The target is the FDX-ACB domain of the chloroplastic phenylalanine-tRNA ligase beta subunit from Phaeodactylum tricornutum.

Target sequence: SVYPKIVKDLSFIIKKNIKFDELEKIIYANGTEFLSQINLLDDYKGEFIPEKHTSLCLQLTFQSNKKTLENKEIDRIVKNLKRVLELKVQAILR

Starting nanobody, numbered sequentially: DVQLVESGGGLVQPGGSLRLSCAASGFTFSIFVKGWFRQAPGKEREFIGSITWIVAVTFYAVSEKGRFTISRDNSKNTLYLQMNSLRPEDTAVYYCAAVAAIGGKFRGYWGQGTLVTVSS

Predicted structure:
Amino acid sequence: SVYPKIVKDLSFIIKKNIKFDELEKIIYANGTEFLSQINLLDDYKGEFIPEKHTSLCLQLTFQSNKKTLENKEIDRIVKNLKRVLELKVQAILR
Amino acid sequence: DVQLVESGGGLVQPGGSLRLSCAASGFTFSIFVKGWFRQAPGKEREFIGSITWIVAVTFYAVSEKGRFTISRDNSKNTLYLQMNSLRPEDTAVYYCAAVAAIGGKFRGYWGQGTLVTVSS
């Protein structure tokens, strides 16, 4: 694609028993056609995090083959992803 | 970098109250979660509780009995610990700590600690 990517970092806390595949499926299902890639950048299970939980930092890459994406549009998608993660896997956001 | 500075420690009588503050500076909008720990002489460092930066969701250690309350003021980049009904066993060095996500990696930061002594 010749159109610019928009990259967003998303950090949250979830229960350890949530599989990454399940998380990816939820995010792709709610990220629209523009969501092209999900990368796990880091995880943290240190003392700040409740037992049986982990924190994740994900990188979400958005791109279109047809237009330059606007940040406002992507921000709306990410806001919805946060809500869906809270509802479906009880994610705790920053 | 993130710098954390605790204040408010001191000597307090049993049954008393004390409010600790932790001022954060530096790359503070990278902070993911802030928290309080304490370490009594000869004991392991103990988690008290933490709070997320934007949404202000709090977590308390399972052993917490409801005498301590964590809050924050984003406009001042300050974390608070309200301690009530203090007992001699609460005597410890209290540490403010934060985890920040910098360049997609979580990094931990610690203050120098503030001493709280609960004694007659």

All structures and binding outcomes here are predicted, not measured.

## Round 1

Problem: Can a nanobody with tryptophan in place of Ala97, in CDR3, out-bind the starting design?

Solution: No, it is predicted to fall far short, so the start remains the incumbent. Ala97 rests against target Phe48, whereas the variant finds no reliable pose. Tryptophan probably overfills the space.

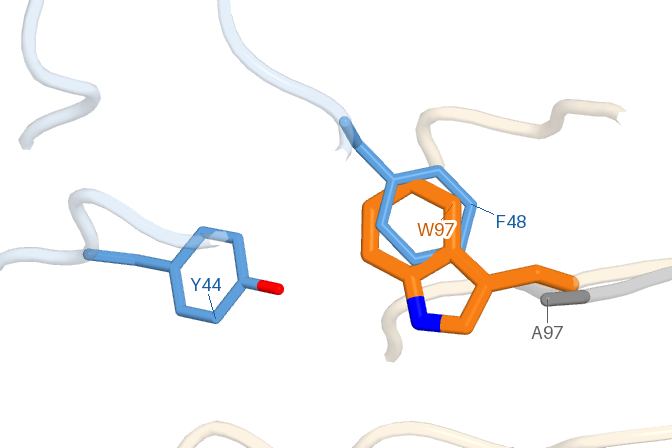
Tryptophan (orange) in place of Ala97 (gray), overlaid on the earlier pose beside target Tyr44 and Phe48 (blue). Each close-up shows one of several predicted models, with close polar atoms joined by dashes; some don't hold up in repeat predictions, and the text doesn't count them.

## Round 2

Problem: Would leucine in place of Val99, in CDR3, make a stronger or weaker candidate?

Solution: Stronger, the prediction suggests, and it becomes the incumbent. Both residues meet target Tyr44 and Phe48. Leucine's longer reach may fit those rings better, although binder Phe32 loses target Ser55 and binder Phe106 loses target Asp43.

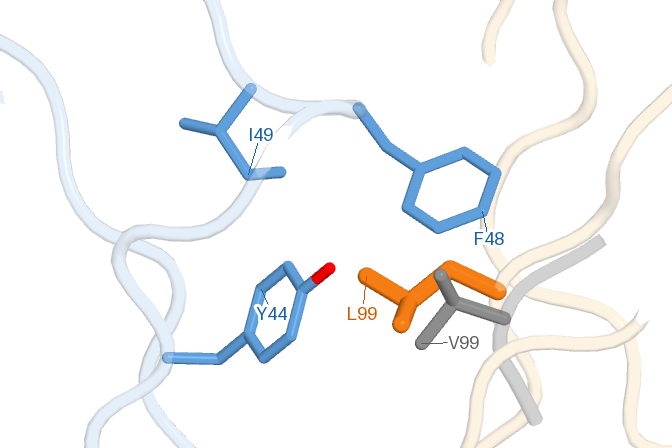
Leucine in place of Val99, beside target Tyr44, Phe48 and Ile49.

## Round 3

Problem: Does lysine in place of Phe106, in CDR3, tend to improve or spoil binding?

Solution: It spoils predicted binding badly and is dropped. Phe106 lies against target Asp42, Tyr44, Ser55, Leu56 and Cys57, its backbone hydrogen-bonding to Asp42. Lysine yields no dependable pose; a flexible, charged chain seems a poor substitute for the broad ring.

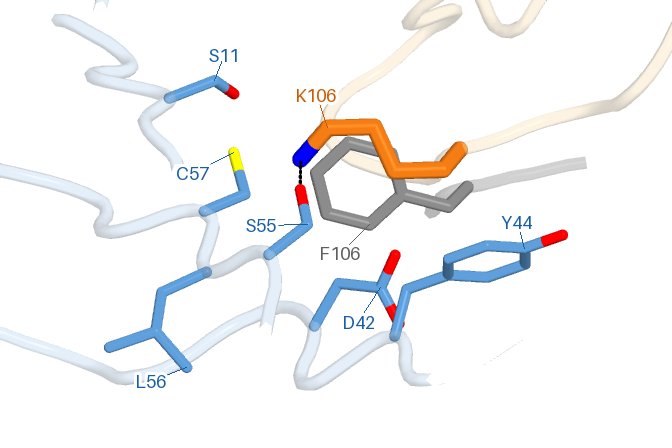
Lysine in place of Phe106, near target Asp42, Tyr44 and Cys57.

## Round 4

Problem: Do aspartate in place of Ser30 and tyrosine in place of Phe32, in CDR1, help binding?

Solution: No, modelled binding worsens, and neither is kept. Asp30 turns a glancing contact with target Arg94 into a salt bridge, and Tyr32 adds hydrogen bonds to target Phe12, Ile13 and Ser55. Binder Phe29, however, loses its backbone bond to that arginine. The new polar contacts may not repay the cost of shedding water.

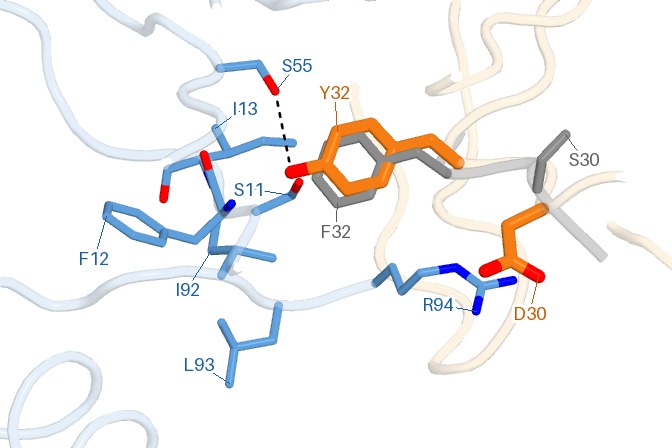
Aspartate and tyrosine in place of Ser30 and Phe32, near target Phe12, Ile13 and Arg94.

## Round 5

Problem: Can glutamine in place of Ile54, in CDR2, beat the incumbent?

Solution: No, the prediction is a tie, so Ile54 stays. Either side chain leans on target Arg94, suggesting that this contact need not be strictly hydrophobic.

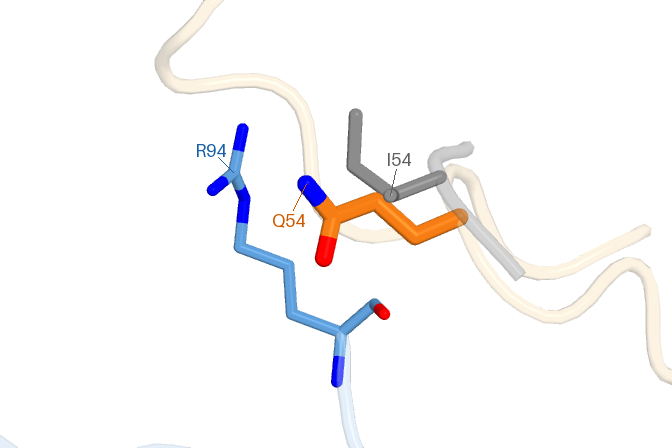
Glutamine in place of Ile54, beside target Arg94.

## Round 6

Problem: Would methionine in place of Lys34, in CDR1, strengthen or weaken binding?

Solution: It strengthens predicted binding and is carried forward. Neither residue touches the target consistently, but binder Phe32 regains target Ser55. The benefit may be indirect, with an uncharged side chain settling the nanobody's own structure.

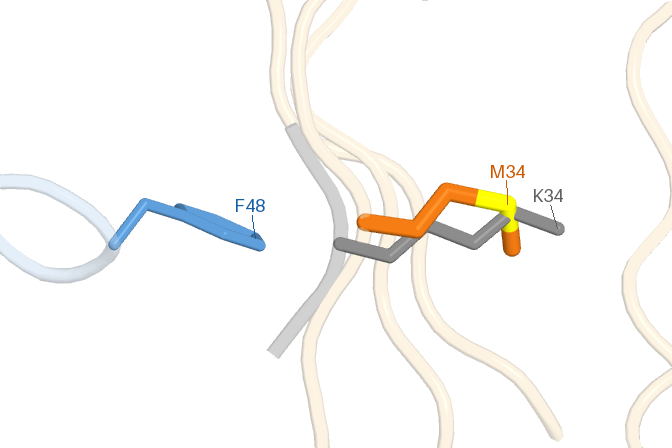
Methionine in place of Lys34, with target Phe48.

## Round 7

Problem: Is isoleucine in place of Val33, in CDR1, likely to improve or spoil binding?

Solution: It is expected to spoil it, so Val33 stays. Both meet target Phe48, but the extra bulk seems to shift the loop. Binder Phe32 loses target Ser11 and Phe12, and binder Phe29 its bond to target Arg94, although binder Trp53 gains target Phe12, Ile13 and Leu93.

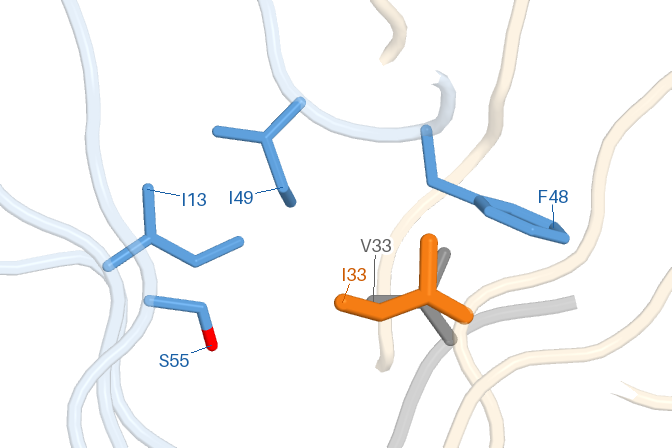
Isoleucine in place of Val33, near target Ile13 and Phe48.

## Round 8

Problem: Does serine in place of Phe29, in CDR1, make the nanobody bind better?

Solution: No, computed binding stays about the same, and the incumbent stands. Binder Phe32 slips from target Ser55, but position 29 still bonds to target Arg94 through its backbone, which apparently needs no ring.

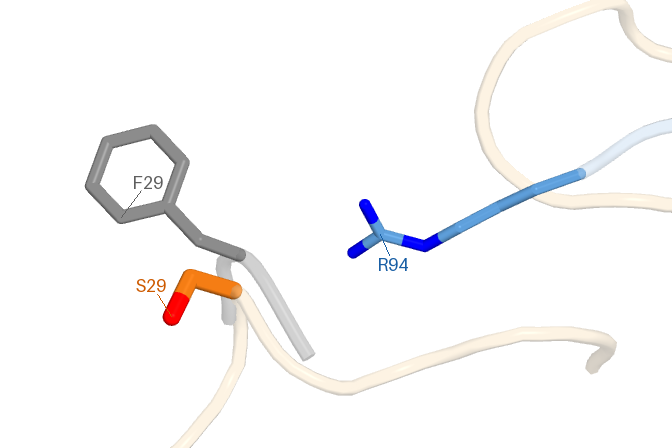
Serine in place of Phe29, with target Arg94.

## Round 9

Problem: Can tyrosine in place of Leu99 and glutamine in place of Gly104, in CDR3, beat the incumbent?

Solution: No, predicted binding falls far short, and both are discarded. Leu99 sits against target Tyr44 and Phe48, while Gly104 skims target Asp9, Leu41, Asp42 and Cys57. The variant has no trustworthy pose; either larger residue could be crowding the interface.

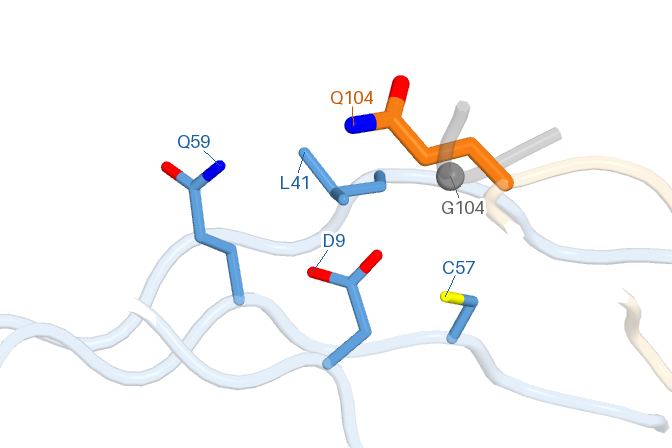
Glutamine in place of Gly104, near target Asp9, Leu41 and Cys57.

## Round 10

Problem: Would aspartate in place of Phe29 and isoleucine in place of CDR3's Ala101 make a stronger or weaker candidate?

Solution: Stronger, by prediction, and both join the incumbent. Asp29 keeps the backbone bond to target Arg94. Where Ala101 grazes target Ser11, Ile101 settles against target Cys57, and binder Phe106 regains target Asp43. Added hydrophobic contact is a plausible cause, though the replacements are not tested separately.

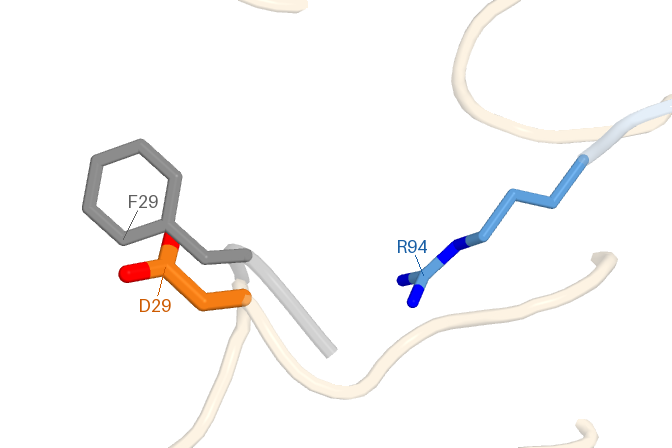
Aspartate in place of Phe29, with target Arg94.

## Round 11

Problem: Does isoleucine in place of Phe32 tend to improve or spoil binding?

Solution: It severely spoils modelled binding and is rejected. The ring spans target Ser11, Phe12, Ile13, Ser55 and Arg94; isoleucine retains only Arg94, presumably lacking the reach. Binder Val55 also loses target Leu93, though binder Trp110 gains target Phe48.

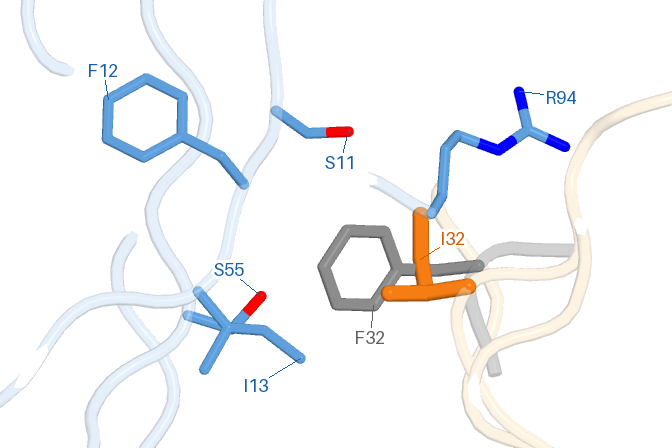
Isoleucine in place of Phe32, near target Phe12, Ile13 and Arg94.

## Round 12

Problem: Does tyrosine in place of Phe32, on its own, help binding?

Solution: No, predicted binding is worse, so Phe32 remains. Tyrosine keeps most ring contacts and hydrogen-bonds to target Ser55 and the backbone of target Phe12, while binder Ser30 gains a backbone bond to target Arg94. As in round 4, burying a hydroxyl may cost more than its bonds return.

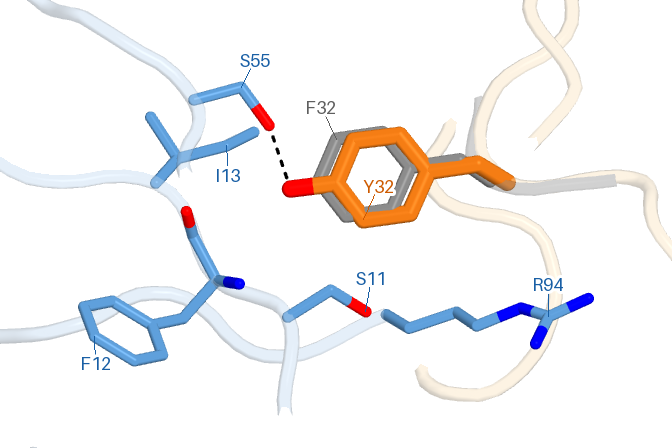
Tyrosine in place of Phe32, near target Phe12 and Ser55.

## Round 13

Problem: Can alanine in place of Ile54 and leucine in place of Val55, in CDR2, beat the incumbent?

Solution: No, they tie in the prediction and are set aside. Both positions lose their backbone bonds and close fit to target Arg94, while Leu55 retains target Leu93. CDR1 also loses contacts. Binder Ile101 now reaches the arginine, but the contacts do not fully explain the tie.

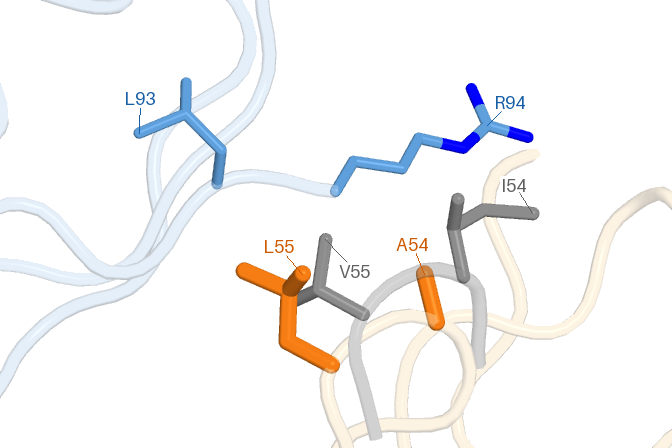
Alanine and leucine in place of Ile54 and Val55, beside target Leu93 and Arg94.

## Round 14

Problem: Would tryptophan in place of Asp29 make a stronger or weaker binder?

Solution: Neither; it is modelled as equivalent, and Asp29 stays. The backbone bond to target Arg94 survives again. This indifference to the side chain suggests that binder Ile101 supplies the gain in round 10.

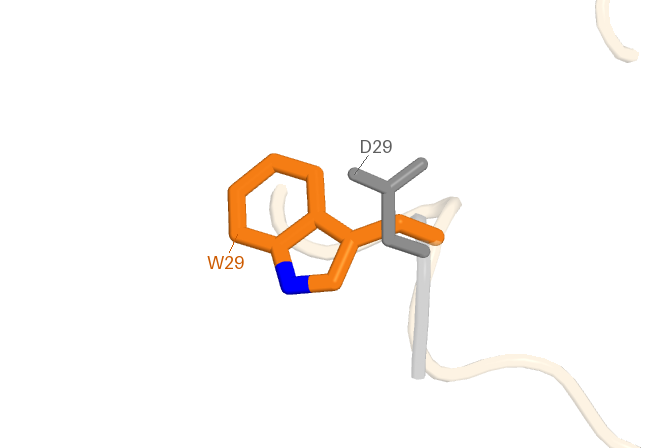
Tryptophan in place of Asp29, with no target residue near enough to draw.

## Round 15

Problem: Do isoleucine in place of Gly104 and arginine in place of Lys105, in CDR3, improve or spoil binding?

Solution: They greatly spoil predicted binding and are dropped. Ile104 presses closer to target Leu41, and Arg105 keeps lysine's contacts while adding a salt bridge to target Asp42. Yet binder Val33 loses target Phe48, and binder Ile101 loses target Cys57. The loop may need glycine's compactness or flexibility, though neither this round nor round 9 isolates it.

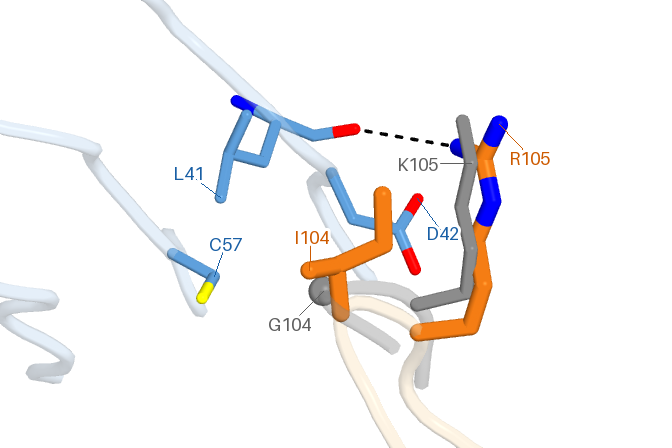
Isoleucine and arginine in place of Gly104 and Lys105, near target Leu41, Asp42 and Cys57.

## Round 16

Problem: Does glutamate in place of Ser50, in CDR2, make the nanobody bind better?

Solution: No, computed binding is far worse, so Ser50 stays. Serine hydrogen-bonds to the backbone of target Phe48, whereas glutamate only brushes target Phe48 and Pro50. Binder Phe59 loses target Ile13, though binder Trp110 gains target Glu47. The site probably needs a small hydrogen-bond donor.

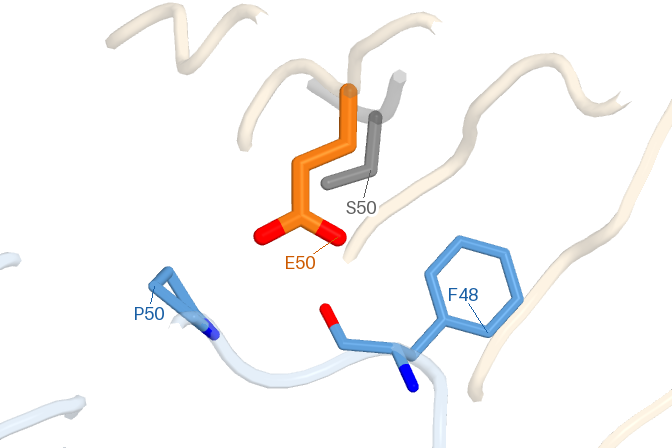
Glutamate in place of Ser50, beside target Phe48 and Pro50.

## Round 17

Problem: Can serine in place of Asp29 and glycine in place of CDR2's Ala56 beat the incumbent?

Solution: No, a tie is predicted, and neither is adopted. Ser29 preserves the backbone bond to target Arg94, and position 56 makes no lasting target contact with either residue.

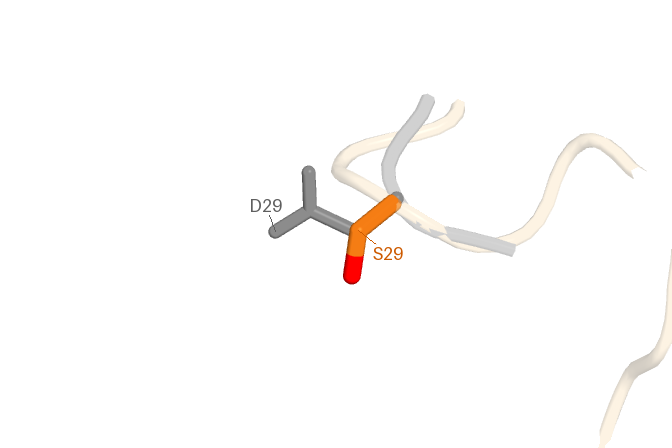
Serine in place of Asp29, with no target residue within drawing range.

## Round 18

Problem: Would serine in place of Asp29 and alanine in place of Val55 strengthen or weaken binding?

Solution: Neither; predicted binding is equivalent, and the incumbent holds. Ala55 gives up valine's side-chain contacts with target Leu93 and Arg94, but both replaced positions keep their backbone bonds to the arginine. Valine's bulk seems dispensable.

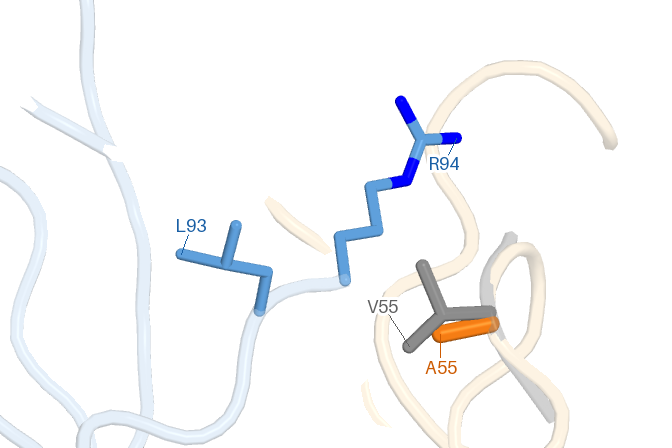
Alanine in place of Val55, beside target Leu93 and Arg94.

## Round 19

Problem: Does isoleucine in place of Gly108, in CDR3, tend to improve or spoil binding?

Solution: It improves predicted binding and is kept. Glycine has no stable target contact, whereas isoleucine reaches target Tyr44 and Phe48, probably extending the hydrophobic cover that binder Leu99 gives those rings.

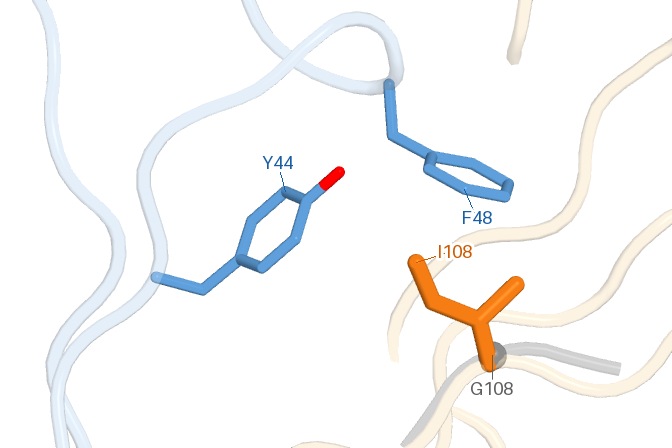
Isoleucine in place of Gly108, beside target Tyr44 and Phe48.

## What the predictions favor

The best design carries Asp29, Met34, Leu99, Ile101 and Ile108. Its interface is confidently modelled, and it is predicted to bind far better than the start.

Final sequence: DVQLVESGGGLVQPGGSLRLSCAASGFTDSIFVMGWFRQAPGKEREFIGSITWIVAVTFYAVSEKGRFTISRDNSKNTLYLQMNSLRPEDTAVYYCAALAIIGGKFRIYWGQGTLVTVSS

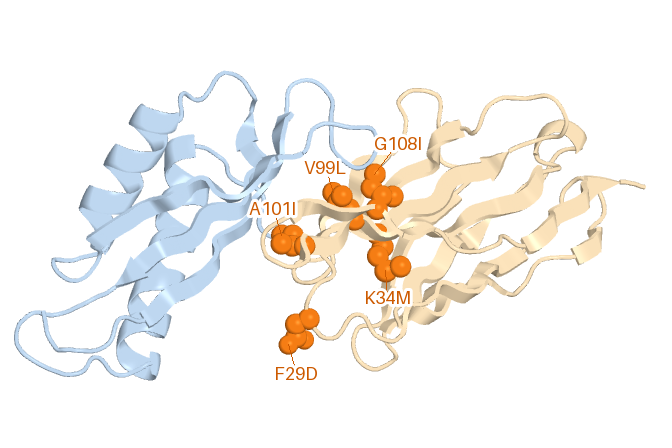
The final complex, with the target pale blue, the binder pale orange and the changed side chains as orange spheres.

The predictions favor a hydrophobic cradle around target Tyr44 and Phe48, with binder Leu99 and Ile108 joining Val33, Ala97 and the framework's Phe37 and Phe47. They prefer phenylalanine at binder positions 32 and 106, against the target's strands, and serine at 50 to bond with the backbone of target Phe48. Binder Met34 appears to help indirectly, and Ile101 probably helps by covering target Cys57.

Target Arg94 is held largely by the backbones of CDR1 and CDR2, and binder positions 29, 54 and 55 tolerate varied side chains.

In the binder, the predictions discourage extra bulk at 33 and 97, charge at 50 and 106, tyrosine or isoleucine at 32 and, less certainly, replacing Gly104. They favor a close, well-sized fit over added hydrogen bonds or salt bridges.